# A nanobody against an HPt domain, change by change

A leucine on one of the target's helices sits in the middle of this site, with side chains from the nanobody's framework and all three CDRs gathered around it. The target is an HPt domain-containing protein from Gammaproteobacteria. Every structure and outcome here comes from computation, and no affinity has been measured.

Target sequence: MHITYWTTPLHRHNSNNSVLSRIAMPIDTAQLQNLINLLGADMLQRVRQSFLEDSEPKIAQLKHAIAERDFAAIEQLSHSLKSASSNLALTELAAELAQLEAQATAHNDADFQRLYDNIESLYVQSVKALSDYF

Starting nanobody: QVQLQESGGGLVQAGGSLRLSCAKSGRGFSVQTMGWFRQAPGKEREFVAAIRLASGSTNYADSVKGRFTILRDKGMNTAYLQMNSLEPEDTAVYYCAAPFFDSDTGRFYFFWGQGTQVTVSS

This is the structural model for those sequences.
């Protein structure tokens, strides 16, 4: 399967970004503007609404999966939420979900609670930022 | 799975014209929009033009308005970018893009072509 997310998955210049980490907005506004240019504002609003309806129960399911140490569920939920977040340029939330996914794949539960707390906080911030942007 | 195939790039003198094509293939999906982006050496990829396949409505970057025209065929499998009055600043790799909404998962995906080089000599 050849699935390409909104942001092109490539290695160019990514090393520079990983070295220069900083506190940033939960939304990459340049990427969001490119989405608006391609899709139009009406379609992007439909994508946002679909995201909100899908993601809220998955965040709750993720909390439960962590409490049960269900590594397969954590991996699947993290992957799904990461993909949905990336589609709306929610790059900070997607990055935290990628870390949780990787740790679940490795069966390494040492950081699950800390990562989940970060994810929940970023999710709330991201939903608010999307609302303010539209 | 969606596949996008670009064609029509090449070398042209300033003031000249080229027509790019992007053919969509694959099954089991609904694509509402096709568009073009470009990336010049050392620059970020930038939006050029988009067309809604059903309605034919278009959107253009300011830098290409009046010179470039995005078109669709009536089969809605192909989008074209007619580029007139080309300038050296239009030199870039041009990429076709198509978003895909998967109603089963609620996800959007973006499919990109491989890119086609356009070189405008002065």
């Amino acid at each position: 399967m050849h699935i390409t997310y909104w942001t092109t998955p490539l290695h160019r210049h990514n090393s520079n970004n990983s070295v220069l980490s900083r506190i940033a907005m939960p939304i990459d506004t340049a990427q969001l503007q490119n989405l608006i240019n391609l899709l139009g504002a009406d379609m992007l609003q439909r994508v946002r609404q679909s995201f909100l309806e899908d993601s809220e129960p998955k965040i709750a399911q993720l909390k439960h999966a962590i409490a049960e140490r269900d590594f397969a569920a954590i991996e699947q939920l993290s992957h799904s939420l990461k993909s949905a977040s990336s589609n709306l340029a929610l790059t900070e939330l997607a990055a935290e979900l990628a870390q949780l996914e990787a740790q679940a794949t490795a069966h390494n539960d040492a950081d699950f609670q800390r990562l989940y707390d970060n994810i929940e906080s970023l999710y709330v911030q991201s939903v608010k930022a999307l609302s303010d942007y539209f | 799975q969606v596949q996008l195939q670009e064609s029509g790039g090449g070398l042209v003198q300033a003031g000249g014209s080229l027509r790019l094509s992007c053919a969509k293939s694959g099954r089991g999906f609904s694509v509402q929009t096709m568009g073009w982006f470009r990336q010049a050496p050392g620059k970020e990829r930038e939006f050029v033009a988009a067309i809604r396949l059903a309605s034919g409505s278009t959107n253009y970057a300011d830098s290409v308005k009046g010179r470039f025209t995005i078109l669709r065929d009536k089969g809605m499998n192909t989008a074209y970018l007619q580029m007139n009055s080309l300038e050296p600043e239009d030199t870039a790799v041009y990429y076709c893009a198509a978003p895909f909404f998967d109603s089963d998962t609620g996800r959007f995906y973006f499919f990109w072509g491989q890119g086609t080089q356009v070189t405008v000599s002065s």

Numbering runs sequentially along each chain, with no antibody scheme. The leucine is target Leu38, contacted by binder Thr33, Phe37, Ala50, Pro99 and Phe110. Each step alters the binder and is compared with the running best, initially this starting design.

## Step 1: G35L and R52N

Binder Gly35 in CDR1 grazes target Leu38, while Arg52 in CDR2 hydrogen-bonds to the backbone of target Leu39. The variant is predicted to bind far less tightly than the running best.

No reliable pose emerges. Leucine may crowd Leu38, and asparagine may be too short for the hydrogen bond, but the two effects cannot be separated.

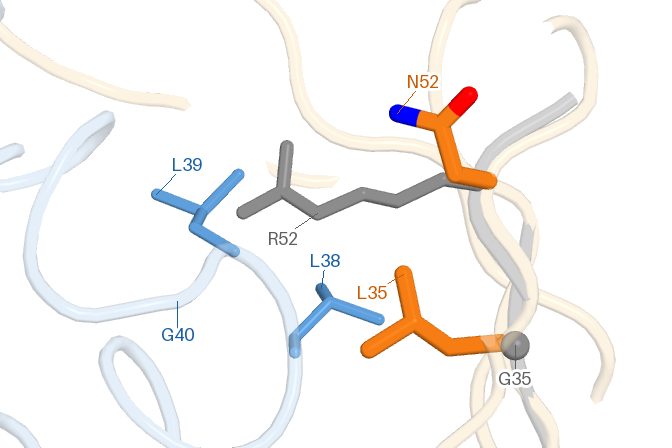
G35L and R52N, overlaid on the earlier pose near target Leu38, Leu39 and Gly40, with old side chains gray, new ones orange and target residues blue. In every panel, a dashed line is a polar contact in that particular model; a bond that most other predictions lack is treated as absent in the text.

## Step 2: P99R and R107N

In CDR3, Pro99 rests against target Leu38 and Leu39, and Arg107 has no consistent partner. What this pair does to predicted binding is weaken it greatly.

The variant finds no dependable placement. Pushing a charge against two leucines is the likelier culprit, though R107N may contribute.

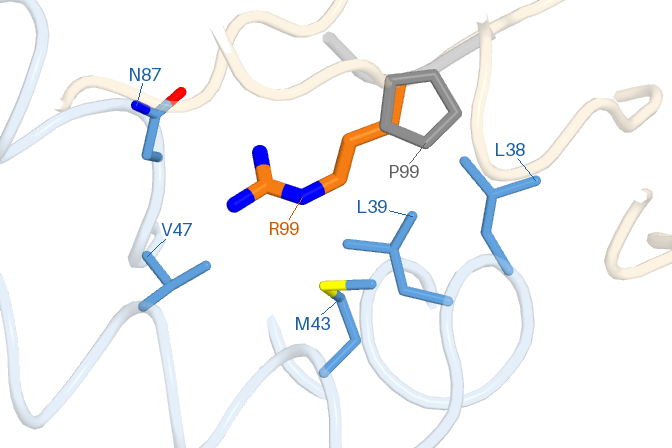
P99R with target Leu38, Leu39, Met43, Val47 and Asn87.

## Step 3: F111L

Phe111, in CDR3, makes no lasting contact with the target. What F111L does, in the model, is reduce binding.

The pose becomes uncertain, and the contacts do not explain why.

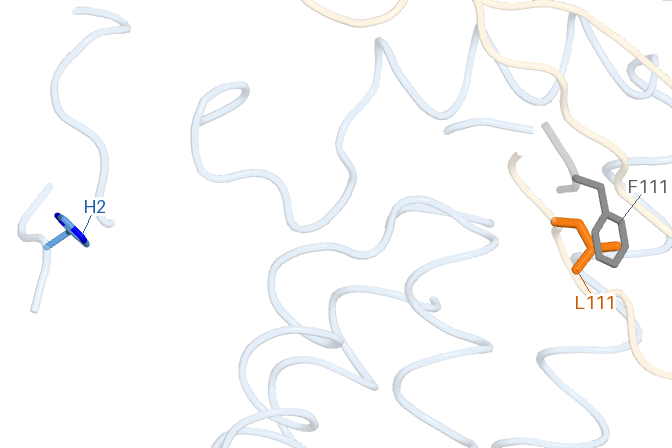
F111L beside target His2.

## Step 4: G106A and F110Y

Binder Gly106 brushes target Ser50, and Phe110 lies against target Leu35 and Leu38. In the running best, these changes seem unfavorable to predicted binding.

Again the complex is poorly defined. Tyrosine's hydroxyl could be unwelcome beside the leucines, or alanine could restrict a turn that needs glycine.

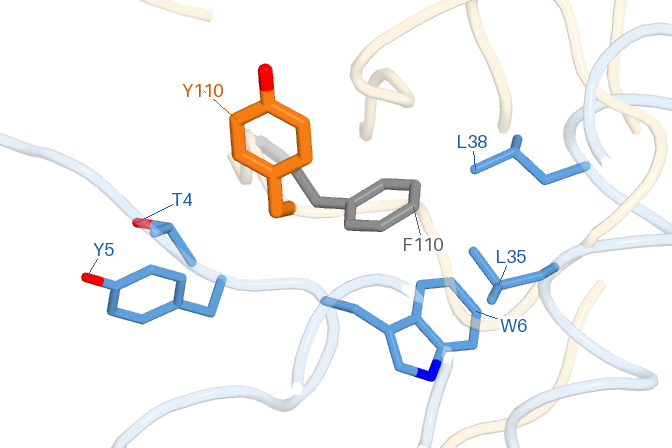
F110Y, overlaid on the earlier pose, with target Thr4, Tyr5, Trp6, Leu35 and Leu38.

## Step 5: A50V

Ala50 in CDR2 sets its methyl group against target Leu38. With A50V, the binder is expected to bind less tightly.

There is no trustworthy pose to inspect, but the space beside Leu38 is probably too tight for a branched side chain.

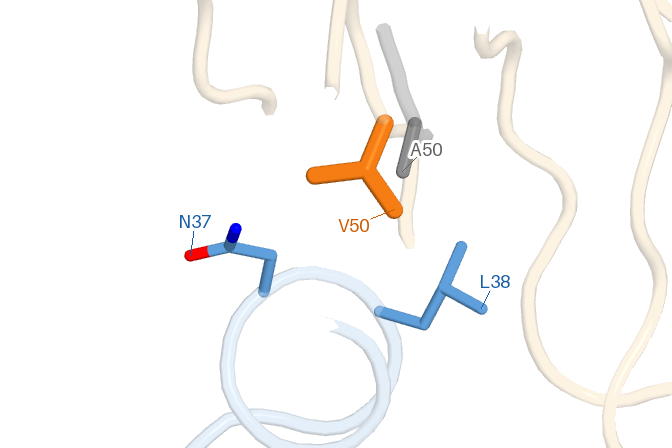
A50V next to target Asn37 and Leu38.

## Step 6: R52K

This change keeps the positive charge of binder Arg52, the hydrogen-bond donor to the target's Leu39 backbone. The computed result is rough parity with the running best.

Lys52 only skims Leu39, and binder Phe108 loses its backbone hydrogen bond to target Asn87. Binder Phe37 and Trp112 pick up target Trp6, which may compensate. The starting design remains the running best.

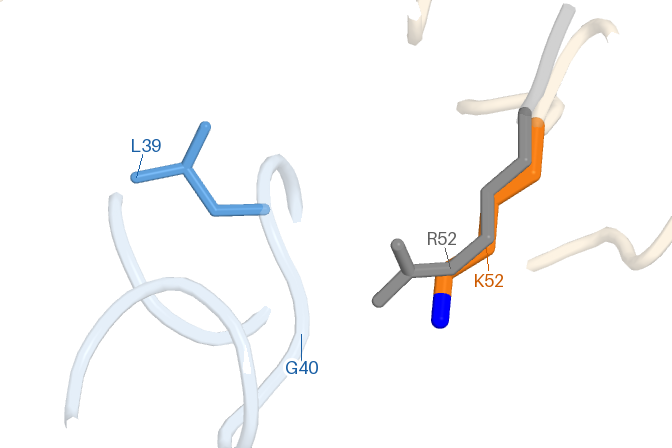
R52K near target Leu39 and Gly40.

## Step 7: F110L

Here the binder's Phe110 ring, which leans on target Leu35 and Leu38, gives way to a smaller hydrophobe. The variant is predicted to bind more tightly than the running best.

Leu110 touches both leucines only lightly, and binder Thr33 loses its packing with Leu38, so added contact is not the explanation. Perhaps less bulk lets CDR3 settle more comfortably. F110L is carried forward.

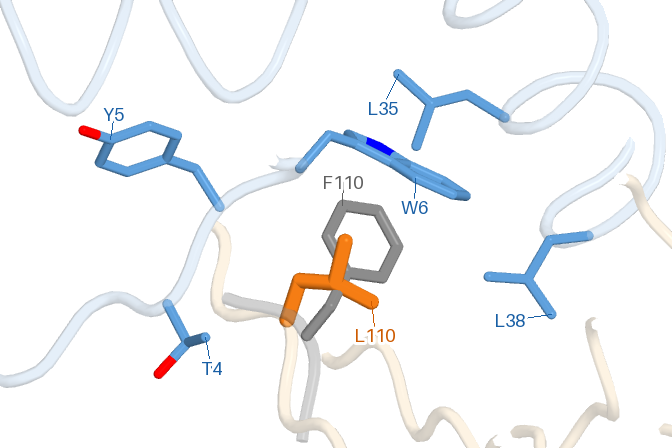
F110L with target Leu35 and Leu38, along with Thr4, Tyr5 and Trp6.

## Step 8: L110Q

Binder Leu110, in light contact with target Leu35 and Leu38, becomes a polar amide. The modelled effect of L110Q is to weaken binding.

Gln110 grazes the same leucines, plus target Thr4. The amide probably gives up water there without gaining a hydrogen-bond partner.

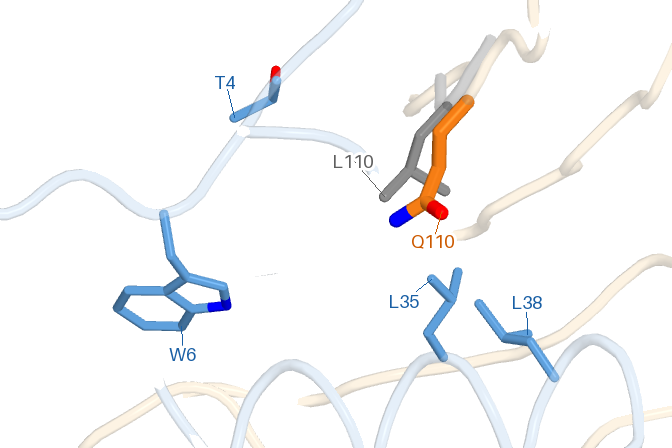
L110Q among target Thr4, Trp6, Leu35 and Leu38.

## Step 9: R107S and F111L

In the running best, binder Arg107 lies near the like charge of target Lys58, and Phe111 still has no regular partner. What these changes do, basically, is reduce predicted binding.

The pose shifts. Ser107 brushes target Ser80, Ser83 and Asn87, while Leu111 finds no steady contact. Binder Thr33 regains Leu38, but Phe101 comes away from target Met43, Arg46 and Val47. Any relief of charge repulsion is apparently outweighed, and F111L has already fared poorly alone.

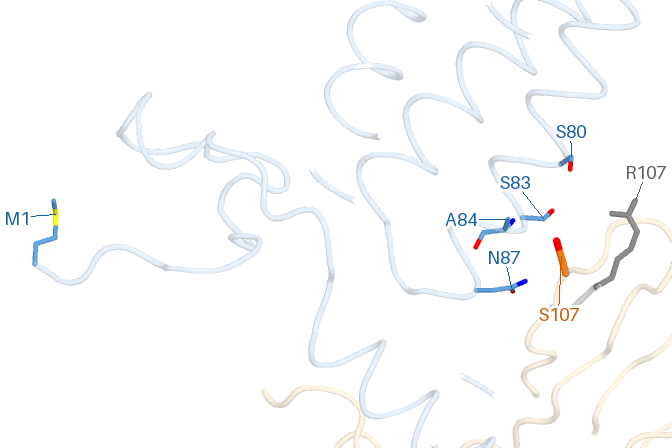
R107S with target Met1, Ser80, Ser83, Ala84 and Asn87.

## Step 10: G35R and F101P

Binder Gly35 sits at the edge of target Leu38, and Phe101 spreads across target Met43, Arg46, Val47 and Ser50. The pair appears strongly unfavorable to modelled binding.

No convincing pose results. Arginine brings bulk and charge toward Leu38, while proline removes a broad contact and constrains CDR3. Either could be responsible.

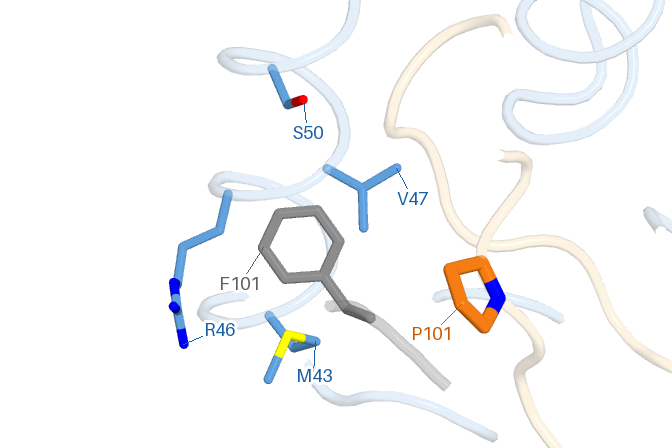
F101P, overlaid on the earlier pose, against target Met43, Arg46, Val47 and Ser50.

## Step 11: G106T

The backbone of binder Gly106 now hydrogen-bonds to target Ser50. With G106T, the binder is expected to bind less tightly.

The pose is different, with Thr106 resting on Ser50 in place of that bond. As with alanine earlier, a side chain may hinder a backbone shape that glycine adopts easily.

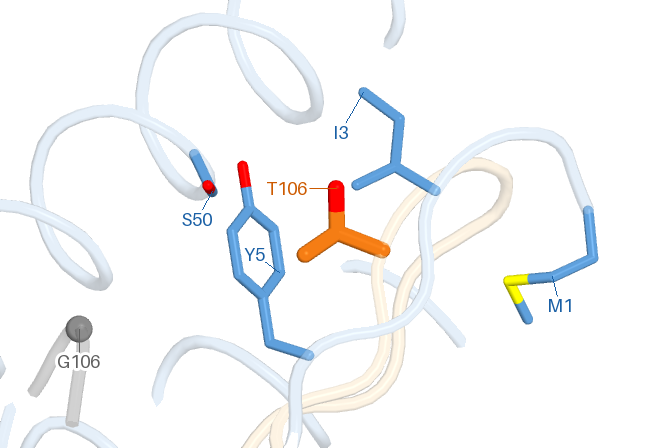
G106T with target Met1, Ile3, Tyr5 and Ser50, the old binder overlaid on the new pose.

## Step 12: L110N

Asparagine is about the size of binder Leu110, which skims target Leu35 and Leu38. The computed result for L110N is a loss relative to the running best.

Asn110 keeps the same light contacts, which points to polarity as the cause. Across the variants here, a nonpolar side chain of modest size seems to suit best.

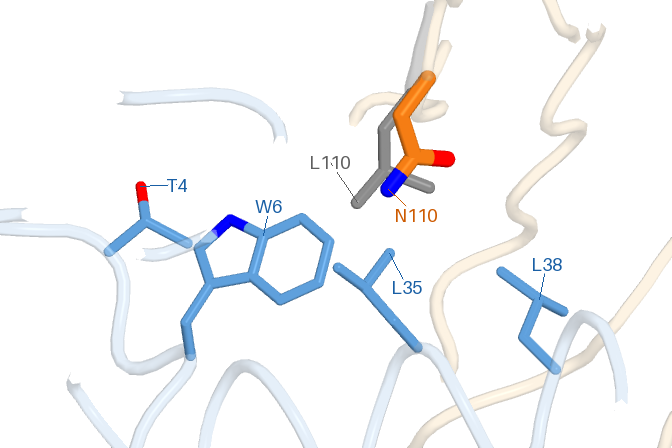
L110N near target Thr4, Trp6, Leu35 and Leu38.

## Step 13: P99V

Binder Pro99, lying against target Leu38 and Leu39, is exchanged for a branched hydrophobe. The variant is predicted to bind more tightly than the running best.

The pose shifts, and Val99 nestles against target Leu39, Met43 and Val47. Binder Phe101 leaves Met43, Arg46 and Val47, but Gln32 gains Met43, Phe47 gains Leu38, and Arg107 gains Ser50. Valine probably fits this hydrophobic patch while freeing the backbone from proline's ring. P99V joins F110L in the running best.

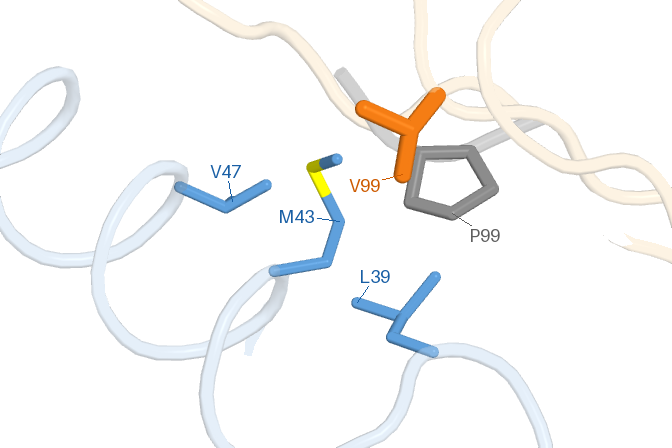
P99V with target Leu39, Met43 and Val47, the old binder overlaid on the new pose.

## Step 14: T33I and F111N

Binder Thr33 now lies on target Leu39, and Phe111 remains without a stable contact. Together, these changes strengthen predicted binding.

Ile33 keeps Leu39 and extends to target Met43, while Asn111 just reaches target Asn87. Trading a hydroxyl for hydrocarbon plausibly suits the patch, and an amide may suit a largely unengaged position, but neither change is tested alone. Both are carried forward.

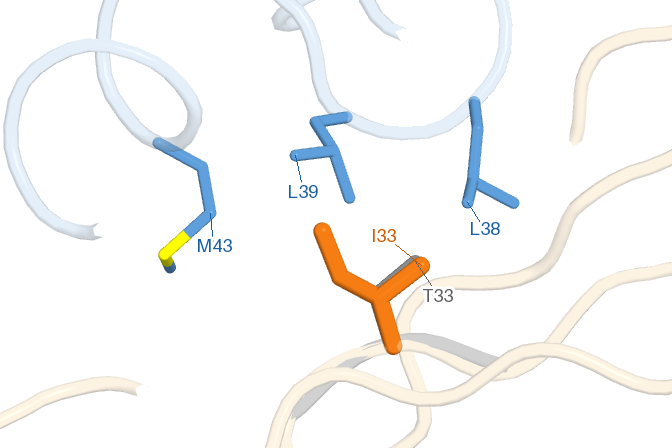
T33I with target Leu38, Leu39 and Met43, the old binder overlaid on the new pose.

## Step 15: A97G and V99I

Binder Ala97 grazes target Leu38, and Val99 sits against target Leu39, Met43 and Val47. What this pair does, in the model, is reduce binding sharply.

Gly97 has no persistent contact, and Ile99 keeps Leu39 and Met43 but loses Val47, although binder Trp112 gains Leu38. Isoleucine may fit less well, or glycine may loosen the base of CDR3. Neither is kept.

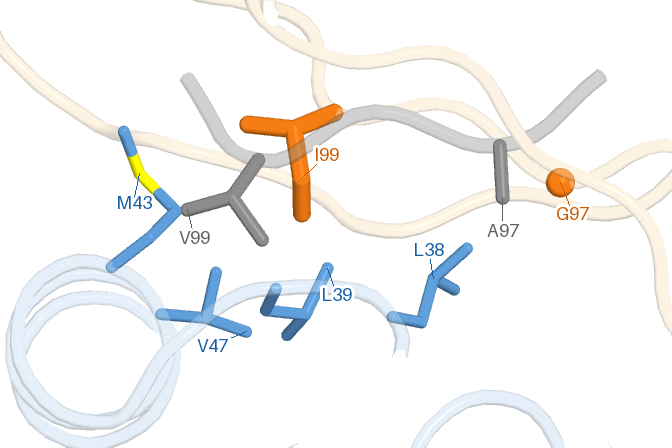
A97G and V99I near target Leu38, Leu39, Met43 and Val47.

## The resulting design

The overall best comes from step 14 and carries T33I, P99V, F110L and F111N. It is predicted to bind far better than the start, with a confidently modelled interface.

Final nanobody: QVQLQESGGGLVQAGGSLRLSCAKSGRGFSVQIMGWFRQAPGKEREFVAAIRLASGSTNYADSVKGRFTILRDKGMNTAYLQMNSLEPEDTAVYYCAAVFFDSDTGRFYLNWGQGTQVTVSS

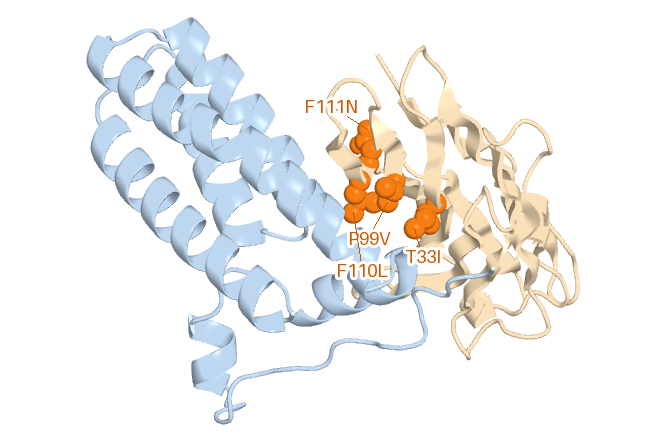
The whole final complex, with the target pale blue, the binder pale orange and side chains that differ from the start as orange spheres.

## What this target wants from a binder

The predictions favor close hydrophobic cover of target Leu38, Leu39, Met43 and Val47. Binder Phe37, Phe47 and Ala50 surround Leu38. Ile33 and Val99 share Leu39 and Met43, and Phe108 lies across Met43, Arg46 and Val47. At binder position 110 they favor leucine, which ends up against target Leu88.

Polar contacts border this core. Binder Arg107 forms salt bridges with target Glu53 and Asp54, and Tyr109 hydrogen-bonds to Asp54. Further hydrogen bonds link the backbones of binder Arg45 and Phe47 to target Asn34, binder Asn59 to the target's Asn37 backbone, and binder Leu110 and Trp112 to target Asn87.

The models argue against enlarging binder Ala50 or Gly106, placing an amide at 110, or using leucine at 111. On the less certain evidence of paired changes, they also favor keeping Gly35, Ala97 and Val99, and keeping charged side chains away from the target's leucines.